Tuning a nanobody against a CUB domain-containing protein

The target is a CUB domain-containing protein, with this sequence: NKHKACTVPLLLFKCGGILSAPSGNFSSPNFPGLYPYNTHCSWLIVVAEGSSVLLTFHYFELEYHASCAYDYIKIYNGISEDEGNLLGTFCGDISPPQFTSSWNVMSIIFHSDRHVAYRGFTVGYRKAHRGFTASYQGVCRLWYCQPGD

The starting nanobody, numbered sequentially along its chain, is: QVQLVESGGGSVQAGGSLRLSCAASGSVSNIALMGWFRQAPGKEREGVAALRRSSGTAYYADSVKGRFTVSLDNAKNTVYLQMNSLKPEDTALYYCAAQVKGSGGGSGRSGPFYWGQGTQVTVSA

In silico complex, binder last:
């Protein structure tokens, strides 16, 4: 045992931040190890105006709860954390679906409580053309439908 | 309608510090996010730091964490960027940005971004 109990700097648990590259990936802290307890991470994705953010999970394993009260990911369509922007709240081991934002901003929050941790998640994003979702949601894929084309 | 006016740019040697300011005016009550983006010659514009007005949550690009601090004075509708330990790769045109809530009072919708004209930061080796 070393001389100081504070050899672990505060920055070891830092996560979140602003992401502005046209594409990128991020993960829960310590991935692929267990995510830390009592953790709150906030990511803000801002891509070029006129584009949308396409979010895709590559791995997902959080503590399960029927209403995701313990550990969760929340995904917001935009900057605001108002419930009107909430795309979904997820926990457990079933990966969230792919999401596309309405604008060039998406916000992601990860939260863990003081018990039970799992491997966590990895997720990627890329900018996508906004216009591909306009008129044909019921019969078209996001990137192949363009009205009046 | 939001107007953003930046100030505080300039030239400094590596290791130095600068503080940028951006005052917002106009319809400022709907601003949800204020922050800073930068664009170096030949590169795409990138996010540097931003602050969510409602919660005070700050976001930083990995390249500036620990060196830059974003802060907000709500009374003056002014966002600041304190830049310490500056490096030549921080040289860029720095833009203030603000995102407002959606038009028409729609709940929870994100609205457009407003941009300042930019202030130049030059860091010499």
């Amino acid at each position: 045992n070393k001389h100081k109990a504070c050899t672990v700097p505060l920055l070891l648990f830092k996560c979140g931040g602003i992401l502005s590259a046209p594409s990128g990936n991020f993960s829960s802290p310590n991935f692929p190890g267990l995510y830390p307890y009592n953790t709150h991470c906030s990511w803000l994705i801002v891509v070029a105006e006129g584009s949308s953010v396409l979010l895709t999970f590559h791995y997902f394993e959080l503590e399960y709860h029927a209403s995701c009260a313990y550990d969760y990911i929340k995904i917001y369509n935009g900057i605001s954390e108002d419930e009107g922007n909430l795309l979904g709240t997820f926990c457990g081991d079933i990966s969230p679906p792919q999401f596309t934002s309405s604008w060039n901003v998406m916000s992601i929050i990860f939260h863990s409580d003081r018990h039970v941790a799992y491997r966590g998640f990895t997720v990627g994003y890329r900018k996508a053309h906004r216009g591909f979702t306009a008129s044909y949601q019921g019969v078209c894929r996001l990137w192949y439908c363009q009205p009046g084309d | 309608q939001v107007q953003l006016v930046e100030s505080g740019g300039g030239s400094v040697q590596a290791g130095g510090s600068l503080r940028l300011s951006c005052a917002a005016s106009g319809s400022v009550s709907n601003i949800a996010l204020m922050g800073w983006f930068r664009q170096a010659p030949g590169k795409e514009r990138e996010g540097v730091a931003a602050l969510r007005r409602s919660s005070g949550t700050a976001y930083y690009a990995d390249s500036v964490k620990g060196r830059f601090t974003v802060s907000l004075d709500n009374a003056k509708n002014t966002v600041y960027l304190q830049m310490n330990s500056l490096k030549p790769e921080d040289t860029a045109l720095y833009y203030c940005a603000a995102q407002v809530k959606g038009s028409g009072g729609g709940s929870g919708r994100s609205g457009p971004f407003y941009w300042g004209q930019g202030t130049q930061v030059t860091v010499s080796a």

All structures and binding effects here are model predictions, not experimental findings.

The first trial is L33Y/Y59S/S110F, and this mutant should bind far less avidly than the starting design. Originally, Leu33 in CDR1 rests on target Leu44 and Ile79, Tyr59 in CDR2 covers target Gly17, Ile18, Ser42, Trp43 and Leu44, and Ser110 in CDR3 touches target Trp103, hydrogen bonding to it through the backbone. The variant has no reliable pose, so the damage cannot be traced.

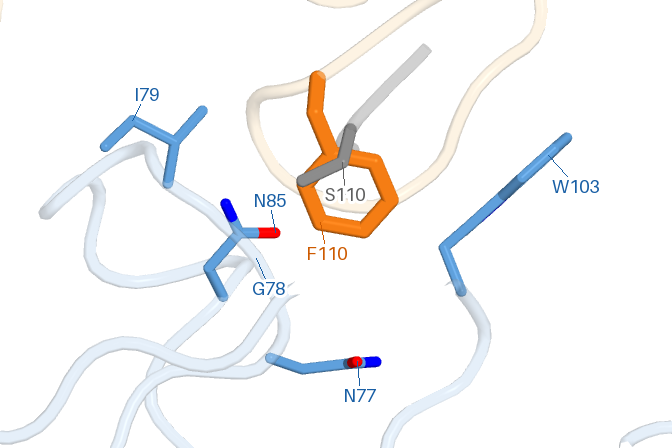
S110F overlaid on the earlier pose near target Trp103, with the old side chain gray, the new one orange and target residues blue. Only one of the repeated predictions is pictured each time, with dashes for its possible hydrogen bonds; a bond that most other predictions lack is treated as absent in the text.

The S103P/S110G variant is predicted to perform better than the start, and becomes the running best. Binder position 103 makes no steady contact either way, and Gly110 only grazes target Trp103, giving up serine's hydrogen bond. Contacts don't explain the gain; perhaps rigid proline or flexible glycine helps CDR3 take a useful shape.

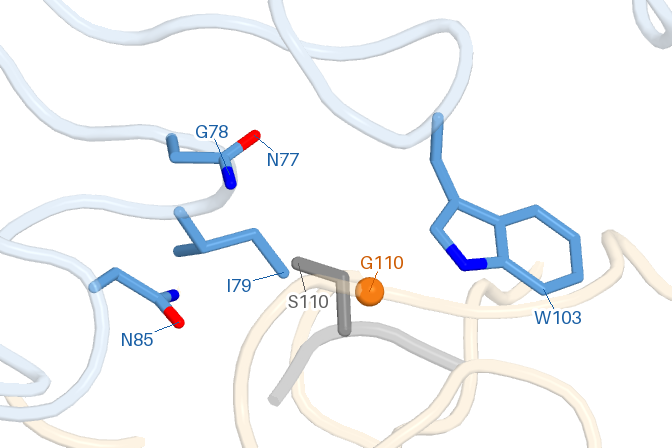
S110G beside target Asn85 and Trp103.

With A32V/Y59K/S107T, the predicted verdict is severe impairment. Ala32 had rested on target Ile79, and binder Ser107 had brushed target Asn85. No dependable pose emerges, though flexible, charged lysine seems a poor substitute for Tyr59's broad ring.

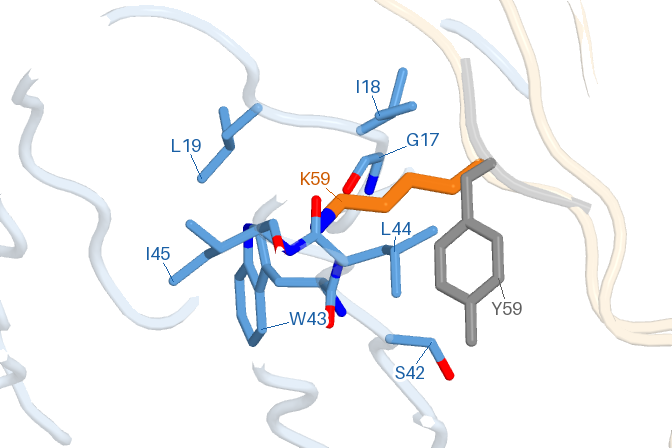
Y59K overlaid on the earlier pose near target Ile18, Trp43 and Leu44.

Next, R109K/G111L modifies CDR3, and predicted affinity falls sharply. Lys109 trades arginine's scattered light contacts for a backbone hydrogen bond to target Trp103, which Leu111 merely skims. Binder Phe37 gains target Ile18, but Gly108 loses its bond to target Asn85. Replacing Gly111 may distort the loop.

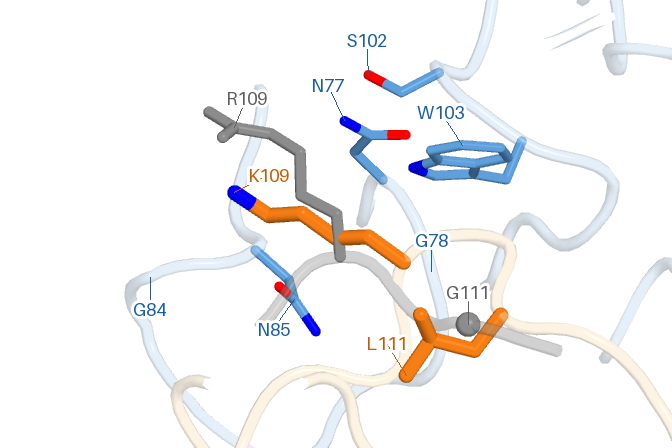
R109K and G111L near target Asn85 and Trp103.

Y59H/F113M is likely a setback. His59 hydrogen bonds to target Ser42 but no longer reaches Trp43. In CDR3, Met113 keeps target Glu49 while losing phenylalanine's contacts with Val46 and Val105, and binder Gly108 lets go of target Asn85. Reduced hydrophobic coverage is a plausible cause.

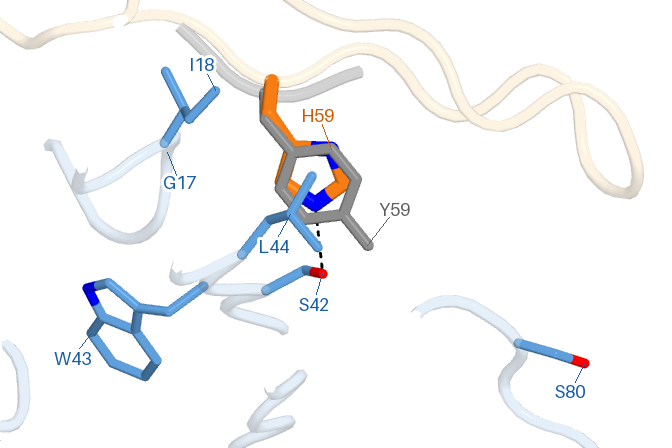
Y59H beside target Ser42, Trp43 and Leu44.

M34L/G106Y/G110S yields a looser predicted binder than the running best. Binder positions 34 and 106 have no steady contact before or after, while Ser110 recovers its packing and hydrogen bond with target Trp103. Restoring those contacts is evidently not enough to make this combination pay.

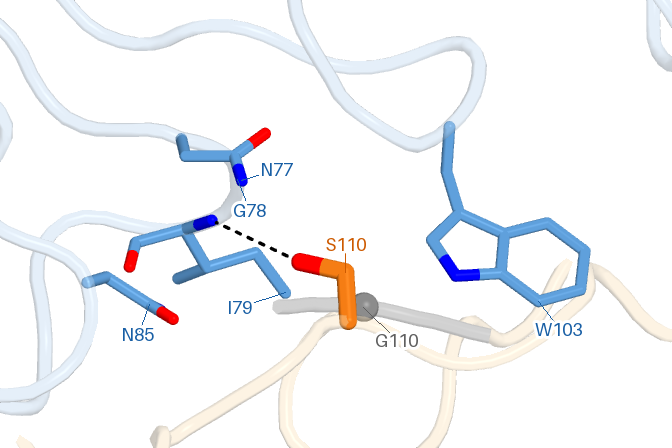
G110S beside target Asn85 and Trp103.

The Y59S/G111W mutant should bind much less avidly. Of tyrosine's broad patch, little Ser59 retains only target Gly17. Trp111 finds target Ile79 and Asp82, and other contacts reshuffle, with binder Phe113 losing target Glu49. The new ring apparently cannot make up for the missing one, and may itself disturb CDR3.

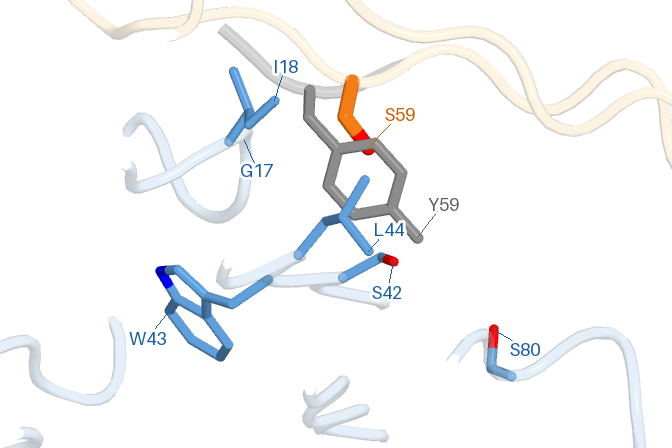
Y59S near target Gly17, Trp43 and Leu44.

N30S/R52Q is predicted to outperform the running best, and takes its place. Binder position 30 stays out of steady contact. In CDR2, Gln52 gives up arginine's salt bridge with target Glu81 but adds a hydrogen bond to the backbone of target Ser80. The backbones of binder Ser54 and Ser55 now bond to Glu81, and this network may repay the lost charge pair.

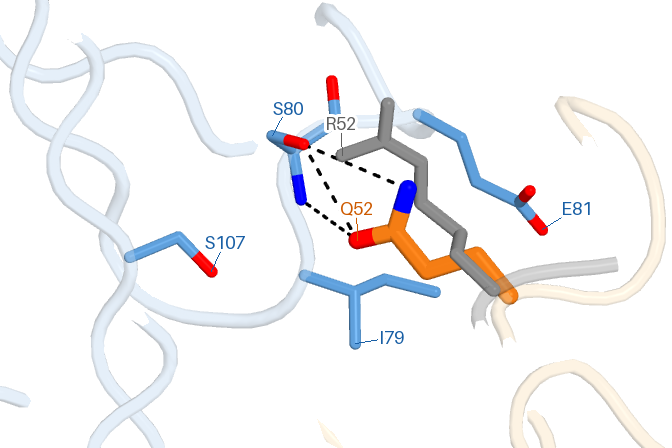
R52Q beside target Ser80 and Glu81.

If S107L/G110P is introduced, binding is expected to suffer. Leu107 only grazes target Asn77, where serine grazed Gly84, and Pro110 settles against target Trp103. Elsewhere, binder Ser55 loses a bond to target Glu81 and Phe113 loses target Glu49, suggesting that the altered loop unsettles other contacts.

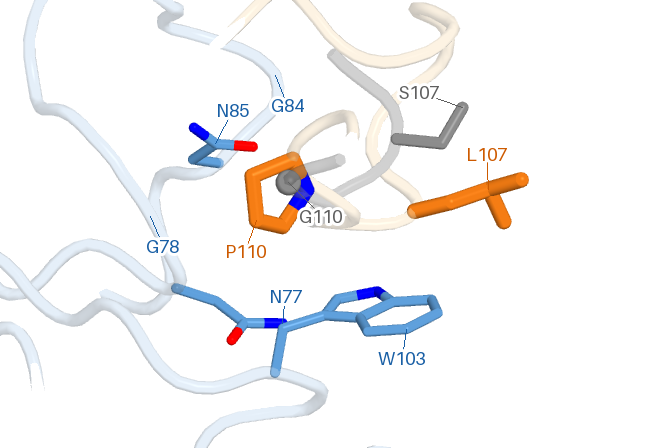
S107L and G110P near target Asn77, Gly84 and Trp103.

With L33I/Q52Y/F113T, predicted affinity plunges. The swaps hit three contacts at once: Leu33 on target Leu44 and Ile79, Gln52 on target Ser80 and Glu81, and Phe113 on target Val46, Glu49 and Val105. Without a trustworthy pose, none can be singled out.

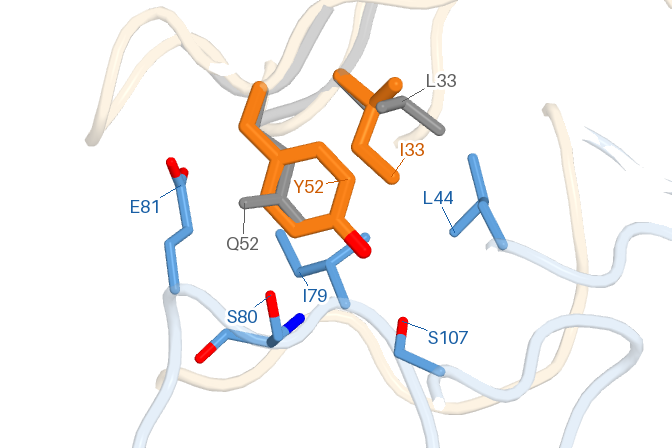
Q52Y and L33I overlaid on the earlier pose near target Leu44, Ile79 and Glu81.

A32E/G110N is likely a step back. Glu32 and binder Gln99 now pack on target Ile79, while Asn110 brushes target Asn104 instead of Trp103. Binder Gln52, Ser54 and Ser55 all lose contacts with target Glu81, possibly because the new negative charge nearby repels it.

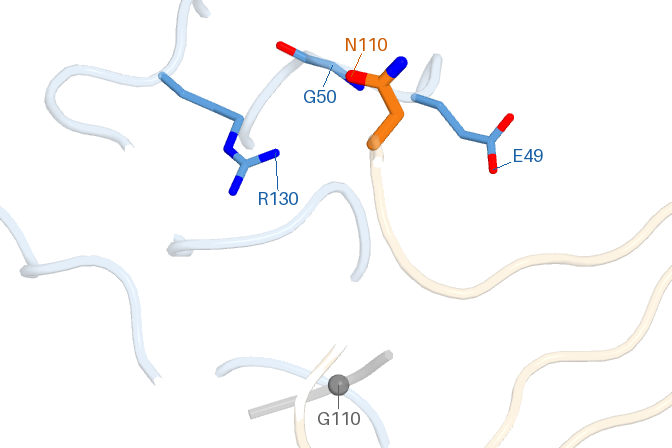
G110N with target Glu49, Gly50 and Arg130, the old binder overlaid on the new pose.

G108Y/R109T gives a binder predicted to be about as tight as the running best, which stays. Tyr108 loses glycine's backbone bond to target Asn77 and finds no steady partner. Thr109 keeps the bond to target Asn85, a backbone interaction that needs no particular side chain.

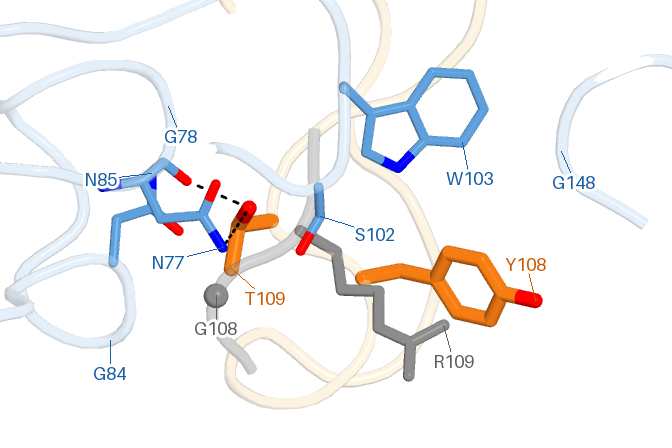
G108Y and R109T near target Asn77, Asn85 and Trp103.

The G110D/F113L mutant should bind less avidly. Asp110 skims target Trp103 as glycine did, but Leu113 loses steady contact with target Val46, Glu49 and Val105. Binder Phe37 and Ser54 gain contacts elsewhere, apparently too little to offset the missing ring or the loss of glycine's flexibility.

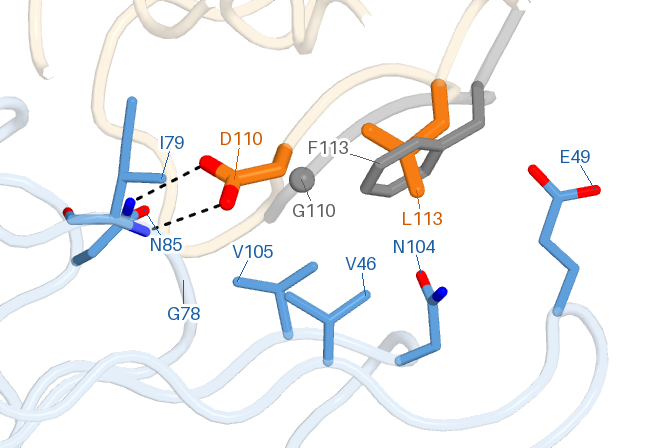
G110D and F113L near target Val46, Glu49 and Val105.

Y59E/G106V is predicted to perform far worse. Glu59 hydrogen bonds to target Ser42 but abandons Trp43 and Leu44, and Val106 loses glycine's light touch on target Asp82 and Asn85. Binder Gly110 gains a bond to target Trp103, yet new hydrogen bonds seem poor payment for tyrosine's packing.

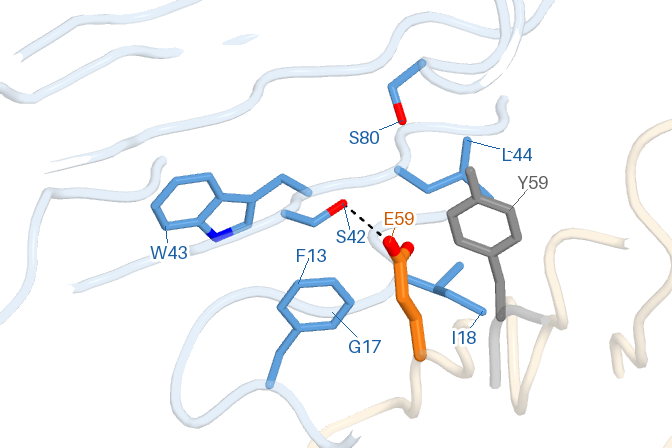
Y59E beside target Ser42, Trp43 and Leu44.

For Q99M/F113K, the predicted verdict is little change, so neither swap is kept. Lys113 loses all of phenylalanine's steady contacts, but Met99 in CDR3 takes over target Val46 and Val105, which glutamine had scarcely used. CDR3 also gains backbone bonds as binder Leu33 and Trp115 each lose a contact. The hydrophobic patch may accept cover from either position.

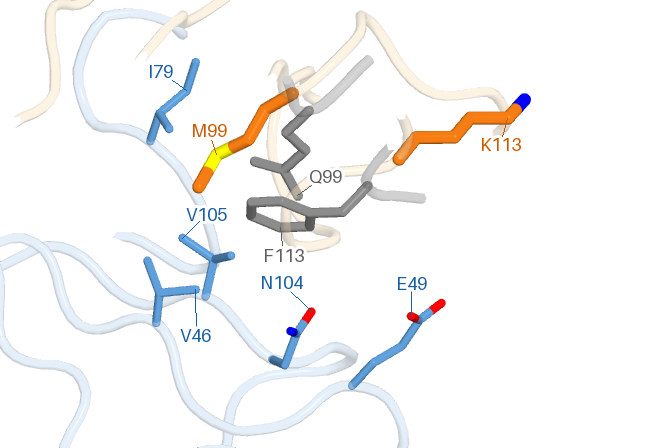
Q99M and F113K near target Val46 and Val105.

With G105Y/R109N, predicted affinity holds about steady, and the running best stands. Binder position 105 makes no steady contact as glycine or tyrosine. Asn109 only brushes the target, losing the backbone bond to its Asn85, so that bond looks dispensable here.

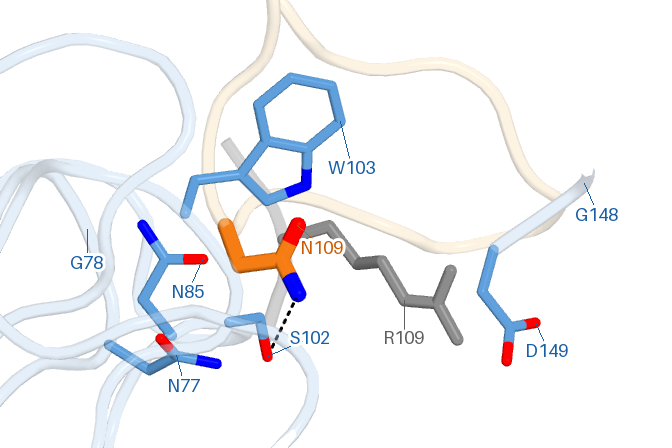
R109N near target Asn77, Asn85 and Trp103.

Y59V/G106S is likely a major setback. Val59 keeps most of tyrosine's partners but misses target Trp43, and Ser106 just grazes target Gly84. Binder Gln52, Ser55 and Phe113 each lose a hydrogen bond, though a few contacts form elsewhere. Being hydrophobic may not suffice at position 59 without tyrosine's reach.

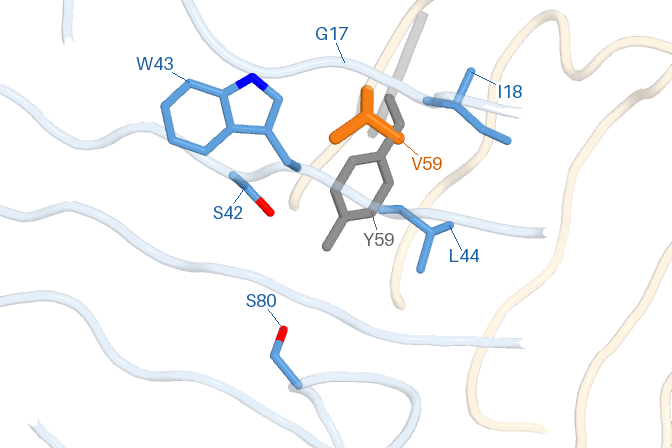
Y59V beside target Ile18, Trp43 and Leu44.

Q52R/A58L/Q99F yields a tighter predicted binder and becomes the running best. The pose shifts: Arg52 restores the salt bridge with target Glu81 and bonds to the backbone of target Ile79, while binder Ser54 and Ser55 release Glu81. Phe99 packs on target Val46 and Ile79, Gly111 gains a backbone bond to target Asn104, and Leu58 makes no steady contact. The extra hydrophobic packing is an appealing explanation, but no swap is tested alone.

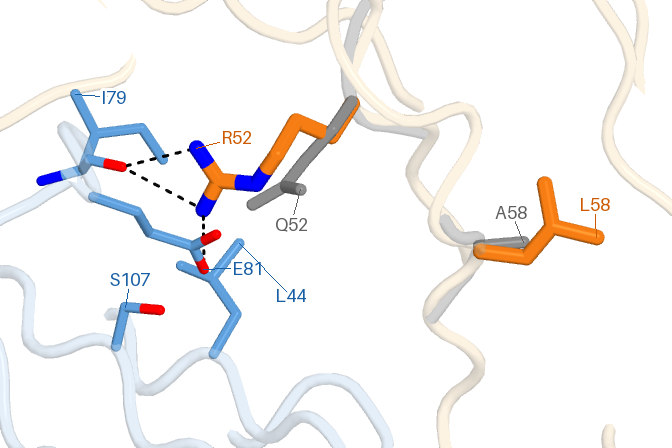
Q52R and A58L near target Ile79 and Glu81, the old binder overlaid on the new pose.

That design is the overall best, with a confidently modelled interface and far better predicted binding than the start. It carries N30S/A58L/Q99F/S103P/S110G, with Arg52 back in place: QVQLVESGGGSVQAGGSLRLSCAASGSVSSIALMGWFRQAPGKEREGVAALRRSSGTLYYADSVKGRFTVSLDNAKNTVYLQMNSLKPEDTALYYCAAFVKGPGGGSGRGGPFYWGQGTQVTVSA

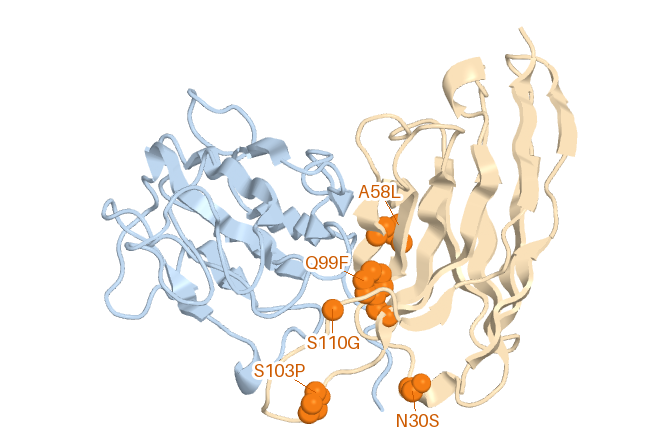
The final complex, with the target pale blue, the binder pale orange and side chains that differ from the start as orange spheres.

The predictions favor keeping binder Tyr59 spread across target Gly17, Ile18 and Ser42 through Leu44. Every variant replacing it does worse, though always with other swaps present. They also favor hydrophobic cover for target Leu44, Val46 and Ile79, supplied by binder Leu33, Phe37 and Phe99. Phe113 is not a main contact in the final pose, but its removal breaks even only alongside Met99.

Around target Ile79 to Glu81, the predictions favor a hydrogen bond donor at binder position 52, arginine or glutamine depending on context. Framework residues Gly47, Tyr60 and Lys65 add bonds to target Ser20, Ile18 and Gly16. In CDR3, glycines at 106, 110 and 111 appear to suit a loop that meets target Asn85, Trp103 and Asn104 through its backbone, while positions 105, 108 and 109 seem more tolerant. The changes to avoid, on these predictions, are losing tyrosine at 59, adding side chains at 106, 110 or 111, and perhaps placing an acidic residue near target Glu81.